# Fitting a helical minibinder to the small subunit of acetolactate synthase

The chemical problem at this site was how to cover a hydrophobic surface surrounded by polar and charged groups. The target was the small subunit of acetolactate synthase from Eubacteriales, possibly just one domain of it. Its helices offered V31, I34, F35, A60 and L64 for nonpolar packing, with E23, Q26, D33, R36, Q56 and K57 nearby. Burying the first group favors association, while burying the second costs hydration unless the binder supplies suitable partners.

Target sequence: KELKPEKSVYRELIMVKVCATAEQRQGVISVADIFRAKIIDIAPESLMIELTGNQQKIDAFIGLLEGYEILELARTGIAGLGRGTEPVVRLD

Starting binder, 86 residues: SERELLRELRRLERAIRELAKAYYALRAMARRAENSGGGDDDDDDDFIEFLEDLLERFRKKFRKIKKEYRKVKKILKEFAREERSQ

Computed backbone of the complex, before any changes:
């Protein structure tokens, strides 16, 4: 099947809540920082993290967080646009 | 105080262990991408480059945390020497 990944940009947004005590928090924050994700909430035993990226980046991030207990995960689904002036499917 | 430094040392030890776990998981992902990337698709090469960039970011953070750990450990050794000389 023909694929043109360099002709399109794909993004997905996720929000993930992980179980992390105060002592575990540094590890989770370090992973988030390296992925350039945003910490959007901090609670006594949890962190909520926002990440945007392609599917591979998001899957890798989720994979690294499986060492912690994932409490909730919300995904928007993939959105894509073609590069330059090439049209993409639209819903008007 | 010595108690604050001991607490910080334990925190740094945990951070080192967590980063090491993440680093090895990331290396495993990179090896899997290289082995099962039988694609006619350029996405596999981009993903491998992305993973290598992440590995380097982990190494940099690892070096920073290890440096801080050694600083704290030196200060704690000085506290122990002062107690013995008293």
């Amino acid at each position: 099947k023909e694929l043109k990944p360099e002709k399109s940009v794909y993004r997905e947004l996720i929000m993930v809540k992980v179980c992390a005590t105060a002592e575990q928090r540094q590890g989770v924050i370090s992973v988030a920082d390296i992925f350039r994700a945003k910490i959007i909430d901090i609670a006594p035993e949890s962190l909520m993290i926002e990440l945007t990226g392609n599917q591979q980046k998001i899957d890798a991030f989720i994979g690294l967080l499986e060492g912690y207990e994932i409490l909730e995960l919300a995904r928007t689904g993939i959105a894509g646009l073609g590069r330059g002036t090439e049209p993409v499917v639209r819903l008007d | 105080s010595e108690r604050e430094l001991l607490r910080e040392l334990r925190r740094l030890e945990r951070a080192i262990r967590e980063l090491a776990k993440a680093y090895y998981a990331l290396r495993a992902m990179a090896r899997r991408a290289e082995n099962s990337g039988g694609g006619d698709d350029d996405d596999d090469d981009d993903f491998i480059e992305f993973l290598e960039d992440l590995l380097e970011r982990f190494r940099k953070k690892f070096r920073k945390i290890k440096k801080e750990y050694r600083k704290v450990k030196k200060i704690l050794k000085e506290f122990a020497r002062e107690e013995r000389s008293q």

All structures and outcomes here were computed, with each effect taken from a comparison of predicted interfaces, and none was measured. The binder met the target with two helices joined by a loop. Each variant was built on the best design up to that point, which I call the reference.

## The face around I34 and L64, and its edge at E23

The first variant changed the binder's F to H at position 58, and the predicted affinity moved downward. F58, on helix 2, had rested against the target's I34. Histidine keeps a ring but is smaller and more polar, so it probably made a poor partner for an aliphatic side chain. The variant could not be placed on the target with confidence, and the starting design remained the reference.

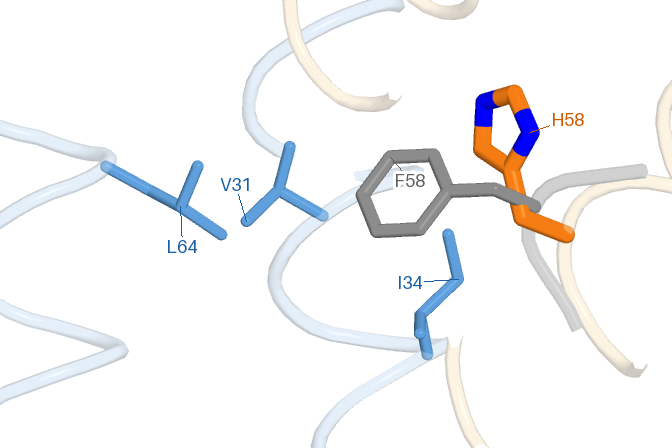
F to H at binder position 58 near the target's V31, I34 and L64, with the old side chain gray, the new one orange and target residues blue. Throughout, dashed lines are the polar contacts of just the one model drawn; a bond that most other predictions lack is treated as absent in the text.

Predicted binding after M to F at position 29 was worse than that of the reference. This helix 1 methionine had lain across the target's A60, G63 and L64. Methionine can bend to follow a surface, whereas a rigid phenyl ring needs a space of the right shape. That may have been the trouble, though there was no reliable pose to inspect. M29 stayed.

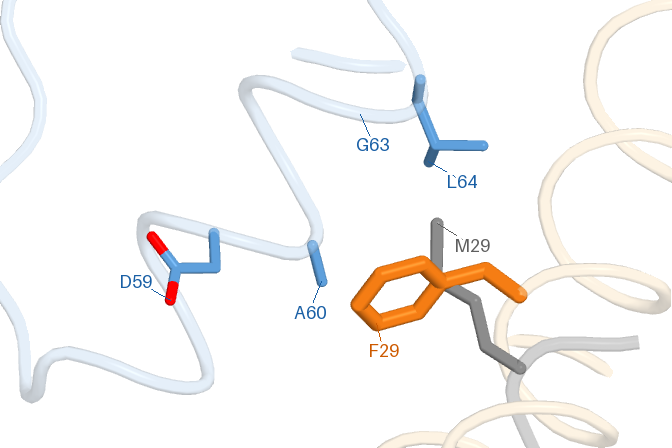
M to F at binder position 29, with the target's D59, A60, G63 and L64.

Once R to S at position 14 was introduced, the design became a tighter binder in the prediction. The helix 1 arginine had leaned on the target's E23 without forming a salt bridge. Serine kept that contact and added a hydrogen bond to the E23 backbone.

Elsewhere, the binder's A22 and F58 reached the target's V31 and its F47 reached A60, while its K61 lost contact with S30 and its salt bridge to D33. The shorter side chain seems to have let the binder settle differently, so the benefit may not have been purely local. This variant became the reference.

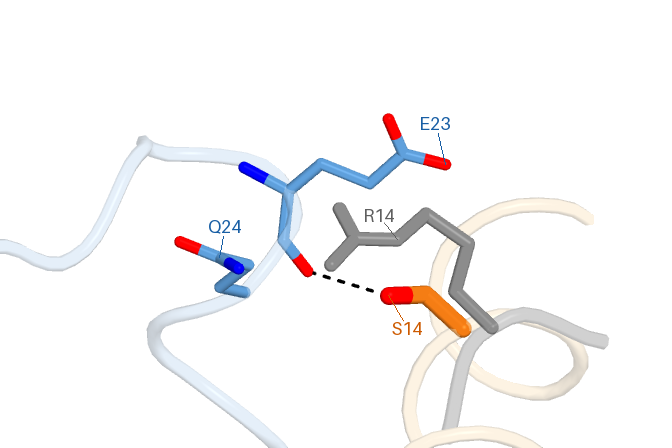
R to S at binder position 14, with the target's E23 and Q24.

Following L to F at position 26, the complex showed impaired predicted binding. The binder's L26, on helix 1, had sat against the target's L64, and no trustworthy arrangement emerged with phenylalanine. Both residues are hydrophobic, so excess bulk or the wrong shape was the likelier explanation. The change was dropped.

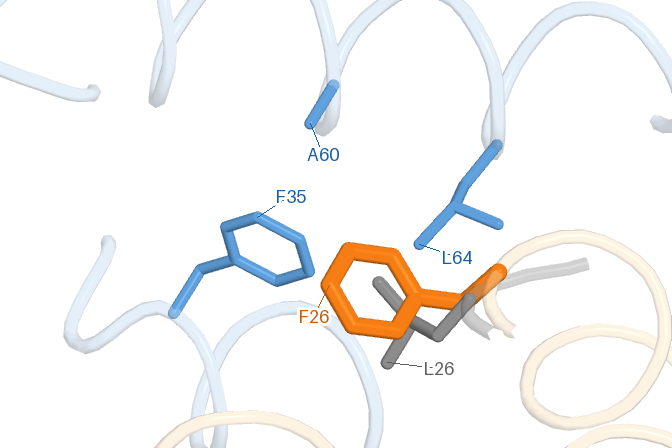
L to F at binder position 26, with the target's F35, A60 and L64.

With A to D at position 22, the computed affinity fell. The binder's alanine had tucked its methyl group against the target's V31 and L64. Aspartate would put a larger, charged group there, and neither neighbor could replace the water it would have to shed. This was a plausible cause, although the variant's pose was too uncertain to confirm it. A22 was retained.

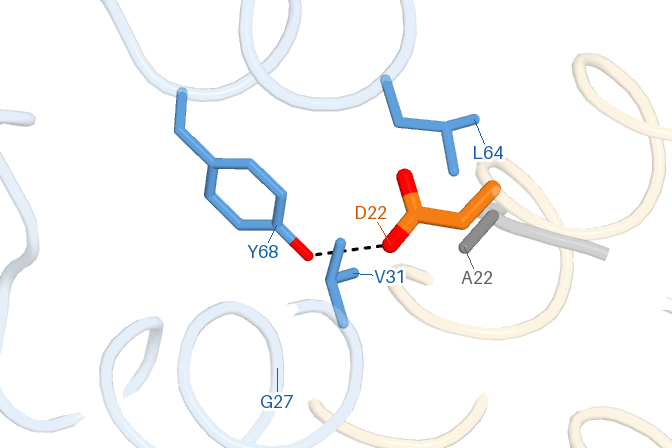
A to D at binder position 22, with the target's G27, V31, L64 and Y68.

## The loop and the near end of helix 2

Predicted binding after F to Q at position 50 was on par with that of the reference. The binder's F50 had covered the target's F35 and K57, while glutamine only grazed N54, Q56 and K57. The binder's F47 also left A60, but its K61 regained the salt bridge with D33. That recovery may have offset the lost packing. With no net gain, the change was not kept.

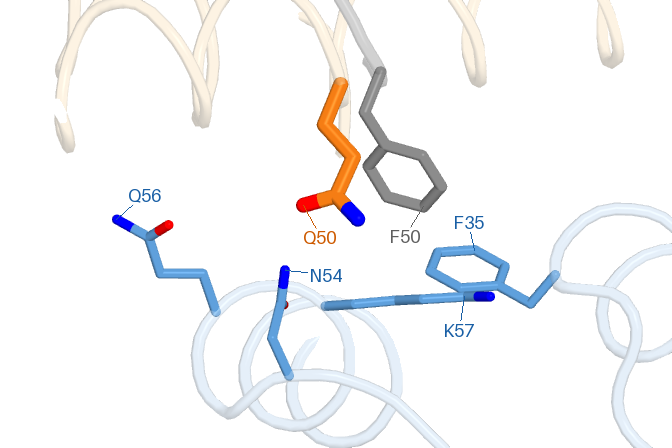
F to Q at binder position 50, with the target's F35, N54, Q56 and K57.

Once D to G at position 41 was introduced, the design was predicted to bind neither more tightly nor more weakly. This loop position made no lasting contact with the target as either residue. Removing a charge and freeing the backbone apparently mattered little there, and the reference stood.

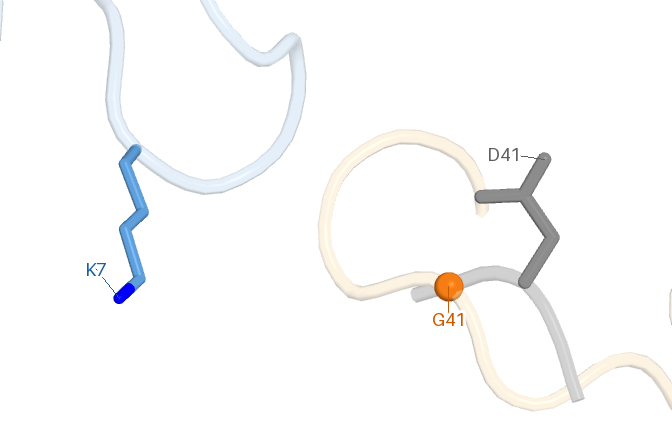
D to G at binder position 41, with the target's K7.

Following D to S at position 43, the complex showed essentially unchanged predicted binding. At this position near the start of helix 2, both side chains only brushed the target's Q56. Exchanging one small polar residue for another left little to gain or lose, and D43 stayed.

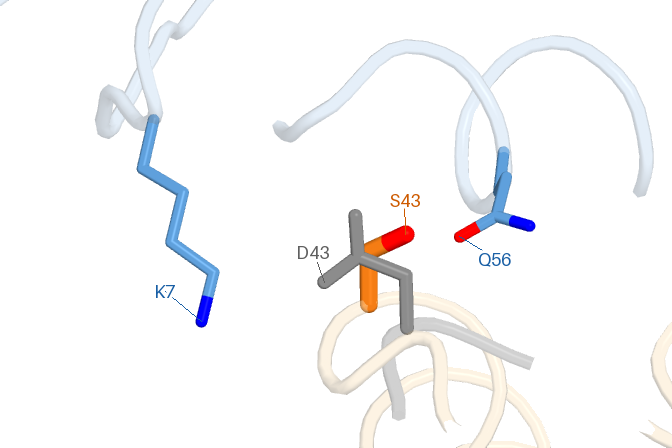
D to S at binder position 43, with the target's K7 and Q56.

Under F to W at position 50, the predicted affinity rose. Tryptophan preserved the contacts with the target's F35 and K57 and extended to A60, although the binder's M29 slipped away from G63. An indole offers a broad face to both aromatic neighbors and the methylenes of lysine. Since glutamine had been tolerated, I read this as a position where a ring was optional but wider coverage paid. W50 was carried forward.

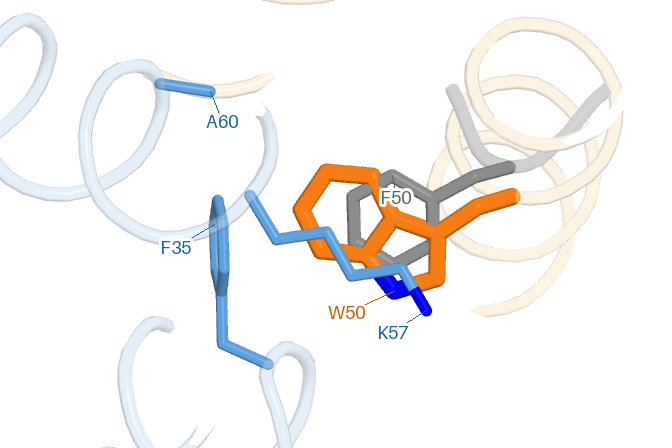
F to W at binder position 50, with the target's F35, K57 and A60.

## The polar rim and the helix 2 phenylalanines

Predicted binding after R to I at position 11 was about equal to that of the reference. The binder's R11, on helix 1, had hydrogen bonded to the target's Q26 in the starting design but by now had no stable partner. Isoleucine did lie against Q26, yet a nonpolar contact with a polar rim residue seemed to be worth little. It was not adopted.

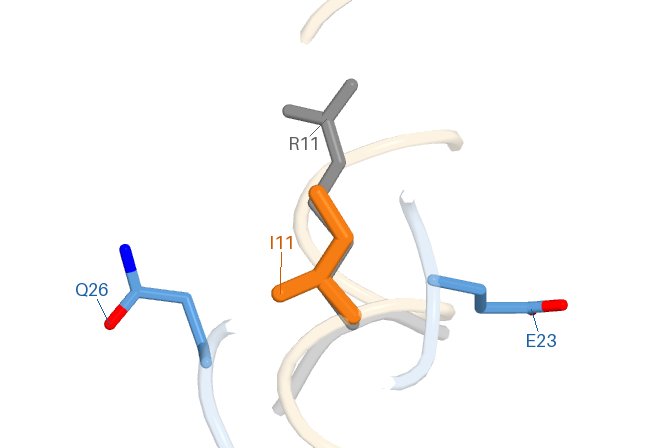
R to I at binder position 11, with the target's E23 and Q26.

Once E to D at position 18 and F to Y at position 58 were introduced together, the design became a far weaker binder in the prediction. The binder's E18 had lain over the target's G27 and Y68 and hydrogen bonded to the tyrosine, while its F58 had contacted V31 and I34.

Aspartate would hold its charge closer to helix 1, and tyrosine would bring a hydroxyl toward a nonpolar patch. Either could have been costly, but with no dependable pose and neither change tested alone, the blame could not be divided. Both were discarded.

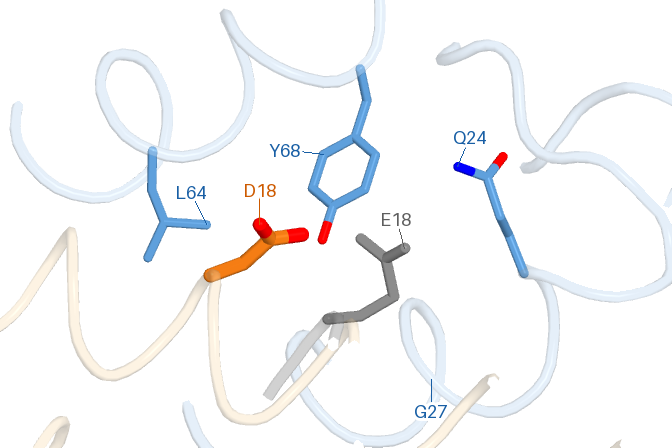
E to D at binder position 18, with the variant laid onto the earlier design's pose and the target's Q24, G27, L64 and Y68 drawn.

Following S to N at position 14 and F to N at position 47, the complex showed severely impaired predicted binding. The binder's N14 kept the hydrogen bond to the target's E23 backbone but lost the packing there. On helix 2, F47 had covered the target's Q56 and A60, whereas N47 scarcely reached Q56.

The binder's A22 also lost V31, and its L26 lost F35 and L64. New contacts from its W50 to Q56 and its K61 to S30 evidently did not compensate. The hydrophobic center seemed to have loosened, though the pair did not show which change was responsible. Neither was kept.

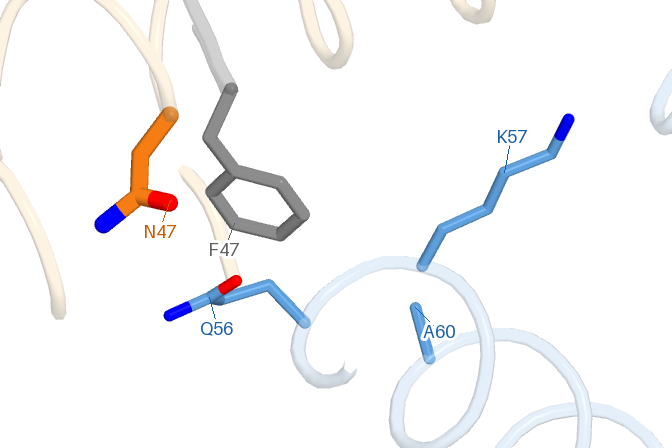
F to N at binder position 47, with the target's Q56, K57 and A60.

Under F to Q at position 47 alone, the predicted affinity dropped sharply. Glutamine made only glancing contact with the target's Q56, and the binder's L26 again came away from F35 and L64. Its W50 traded F35 for Q56, while its F58 picked up F35.

This variant isolated position 47 and suggested that the phenyl ring helped seat the surrounding interface. It also made N47 a reasonable suspect in the previous pair. F47 stayed.

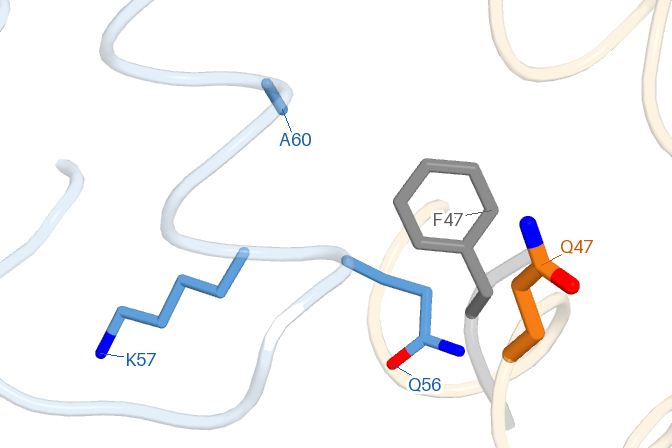
F to Q at binder position 47, with the target's Q56, K57 and A60.

Predicted binding after E to T at position 18 and D to E at position 42 was better than that of the reference. The binder's T18 still sat on the target's G27 and hydrogen bonded to Y68, although it no longer packed against the tyrosine. Position 42, on helix 2, had no persistent target contact before or after, and the binder's A22 lost V31.

Threonine may have supplied the hydrogen bond without the cost of desolvating a carboxylate. However, the contacts alone did not explain the gain, and neither change was isolated. Both entered the reference.

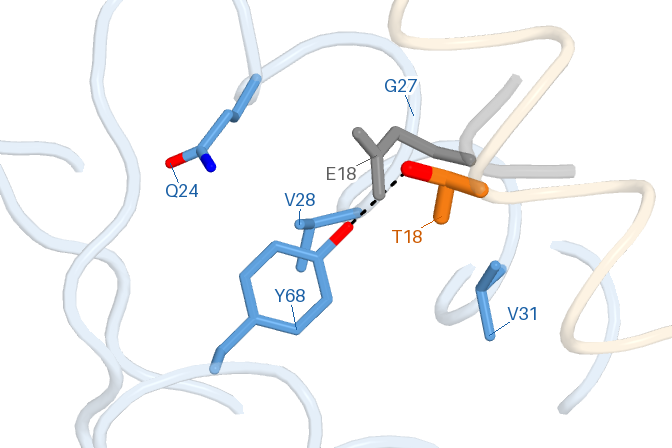
E to T at binder position 18, with the target's Q24, G27, V28, V31 and Y68.

## The packing around F35 and Q56

Once A to R at position 28 and L to I at position 54 were introduced, the design was expected to bind about as tightly as before. Position 28, on helix 1, did not engage the target in either form. On helix 2, isoleucine contacted the target's I34 and F35 just as leucine had, suggesting that this patch accepted either branching pattern. The pair was not carried forward.

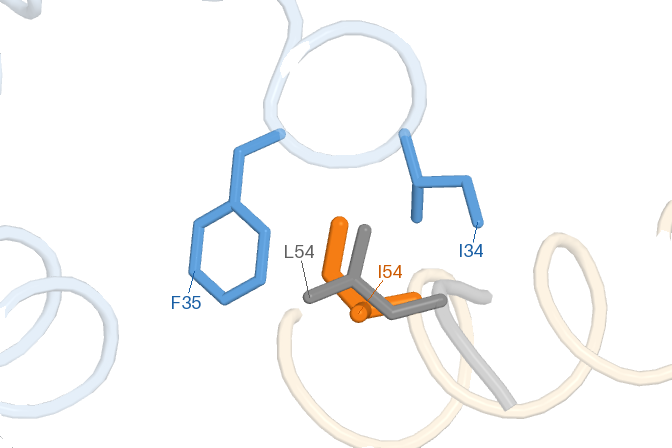
L to I at binder position 54, with the target's I34 and F35.

Following L to V at position 26, the complex showed improved predicted binding. The binder's leucine had by then been touching the target's F35 and L64, while valine touched only L64. The binder's F58 also lost V31. These losses did not explain the improvement, but alongside the earlier phenylalanine result, they were compatible with a cramped position that suited a smaller hydrophobic residue. V26 joined the reference.

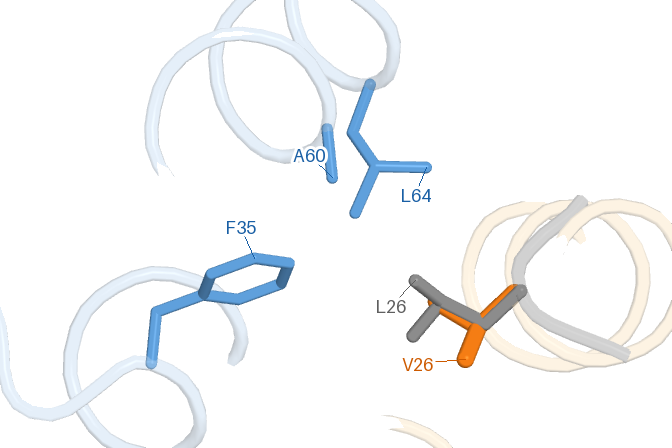
L to V at binder position 26, with the target's F35, A60 and L64.

Under F to N at position 47 together with F to H at position 58, the predicted affinity fell steeply. The binder's F47 had rested on the target's Q56, whereas asparagine merely skimmed N54. H58 still contacted the target's I34, but the binder's V26 and M29 both lost L64, and its W50 lost A60.

In exchange, the binder's A25 reached L64, its D53 formed a salt bridge with R36, and its R57 hydrogen bonded to the D33 backbone. These additions apparently could not replace the original packing. Polar replacements at each position had already lowered predicted binding on their own, so both changes may have contributed. Neither was retained.

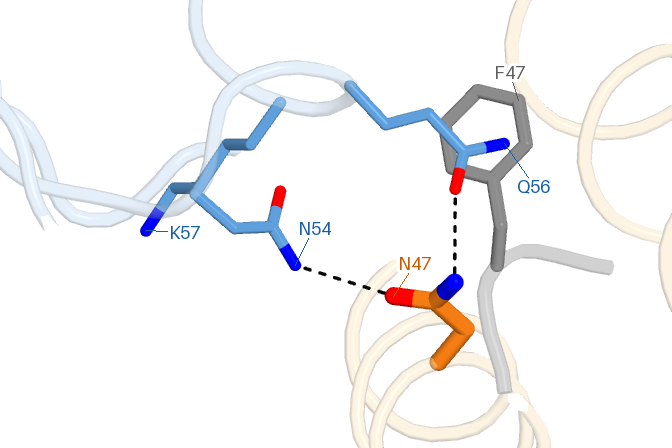
F to N at binder position 47, with the target's N54, Q56 and K57.

## The whole interface

The best design overall carried R to S at position 14, E to T at position 18, L to V at position 26, D to E at position 42 and F to W at position 50. It was predicted to bind far better than the starting design, and its interface was modelled with confidence.

Final binder: SERELLRELRRLESAIRTLAKAYYAVRAMARRAENSGGGDDEDDDDFIEWLEDLLERFRKKFRKIKKEYRKVKKILKEFAREERSQ

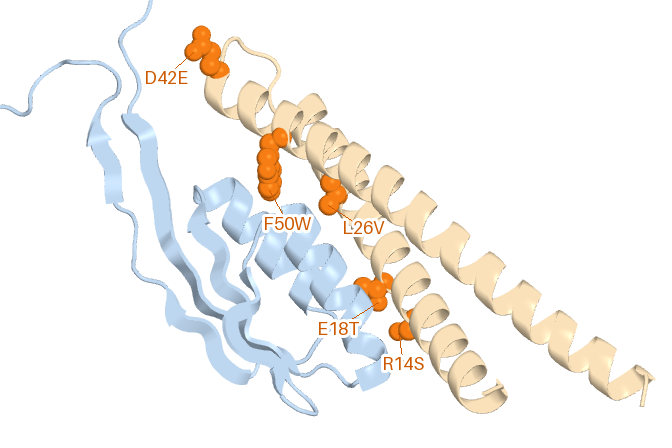
The whole final complex, with the target pale blue, the binder pale orange and the side chains that differ from the start as orange spheres.

## What this target wants from a binder

The predictions favored closely fitted nonpolar residues on helix 1 against the target's L64 and A60: alanine at binder position 22, valine at 26 and flexible methionine at 29. On helix 2 they favored phenylalanine at 47 against Q56, tryptophan at 50 across F35, K57 and A60, leucine or isoleucine at 54 against I34 and F35, and phenylalanine at 58 against I34.

At the rim, they favored serine at binder position 14, hydrogen bonded to the target's E23 backbone. Threonine at 18 kept a hydrogen bond to Y68, though its benefit was seen only alongside E42. The binder's R57 hydrogen bonded to the I34 backbone despite lying near the like charge of R36, and its K61 paired with D33, but neither was varied.

The changes the predictions argued against were phenylalanine at binder positions 26 or 29, aspartate at 22, and polar replacements for the rings at 47 and 58. The substitutions tried at 11, 28, 41 and 43 made little difference. Throughout, modelled binding appeared to depend more on how well the side chains fitted than on how many contacts they made.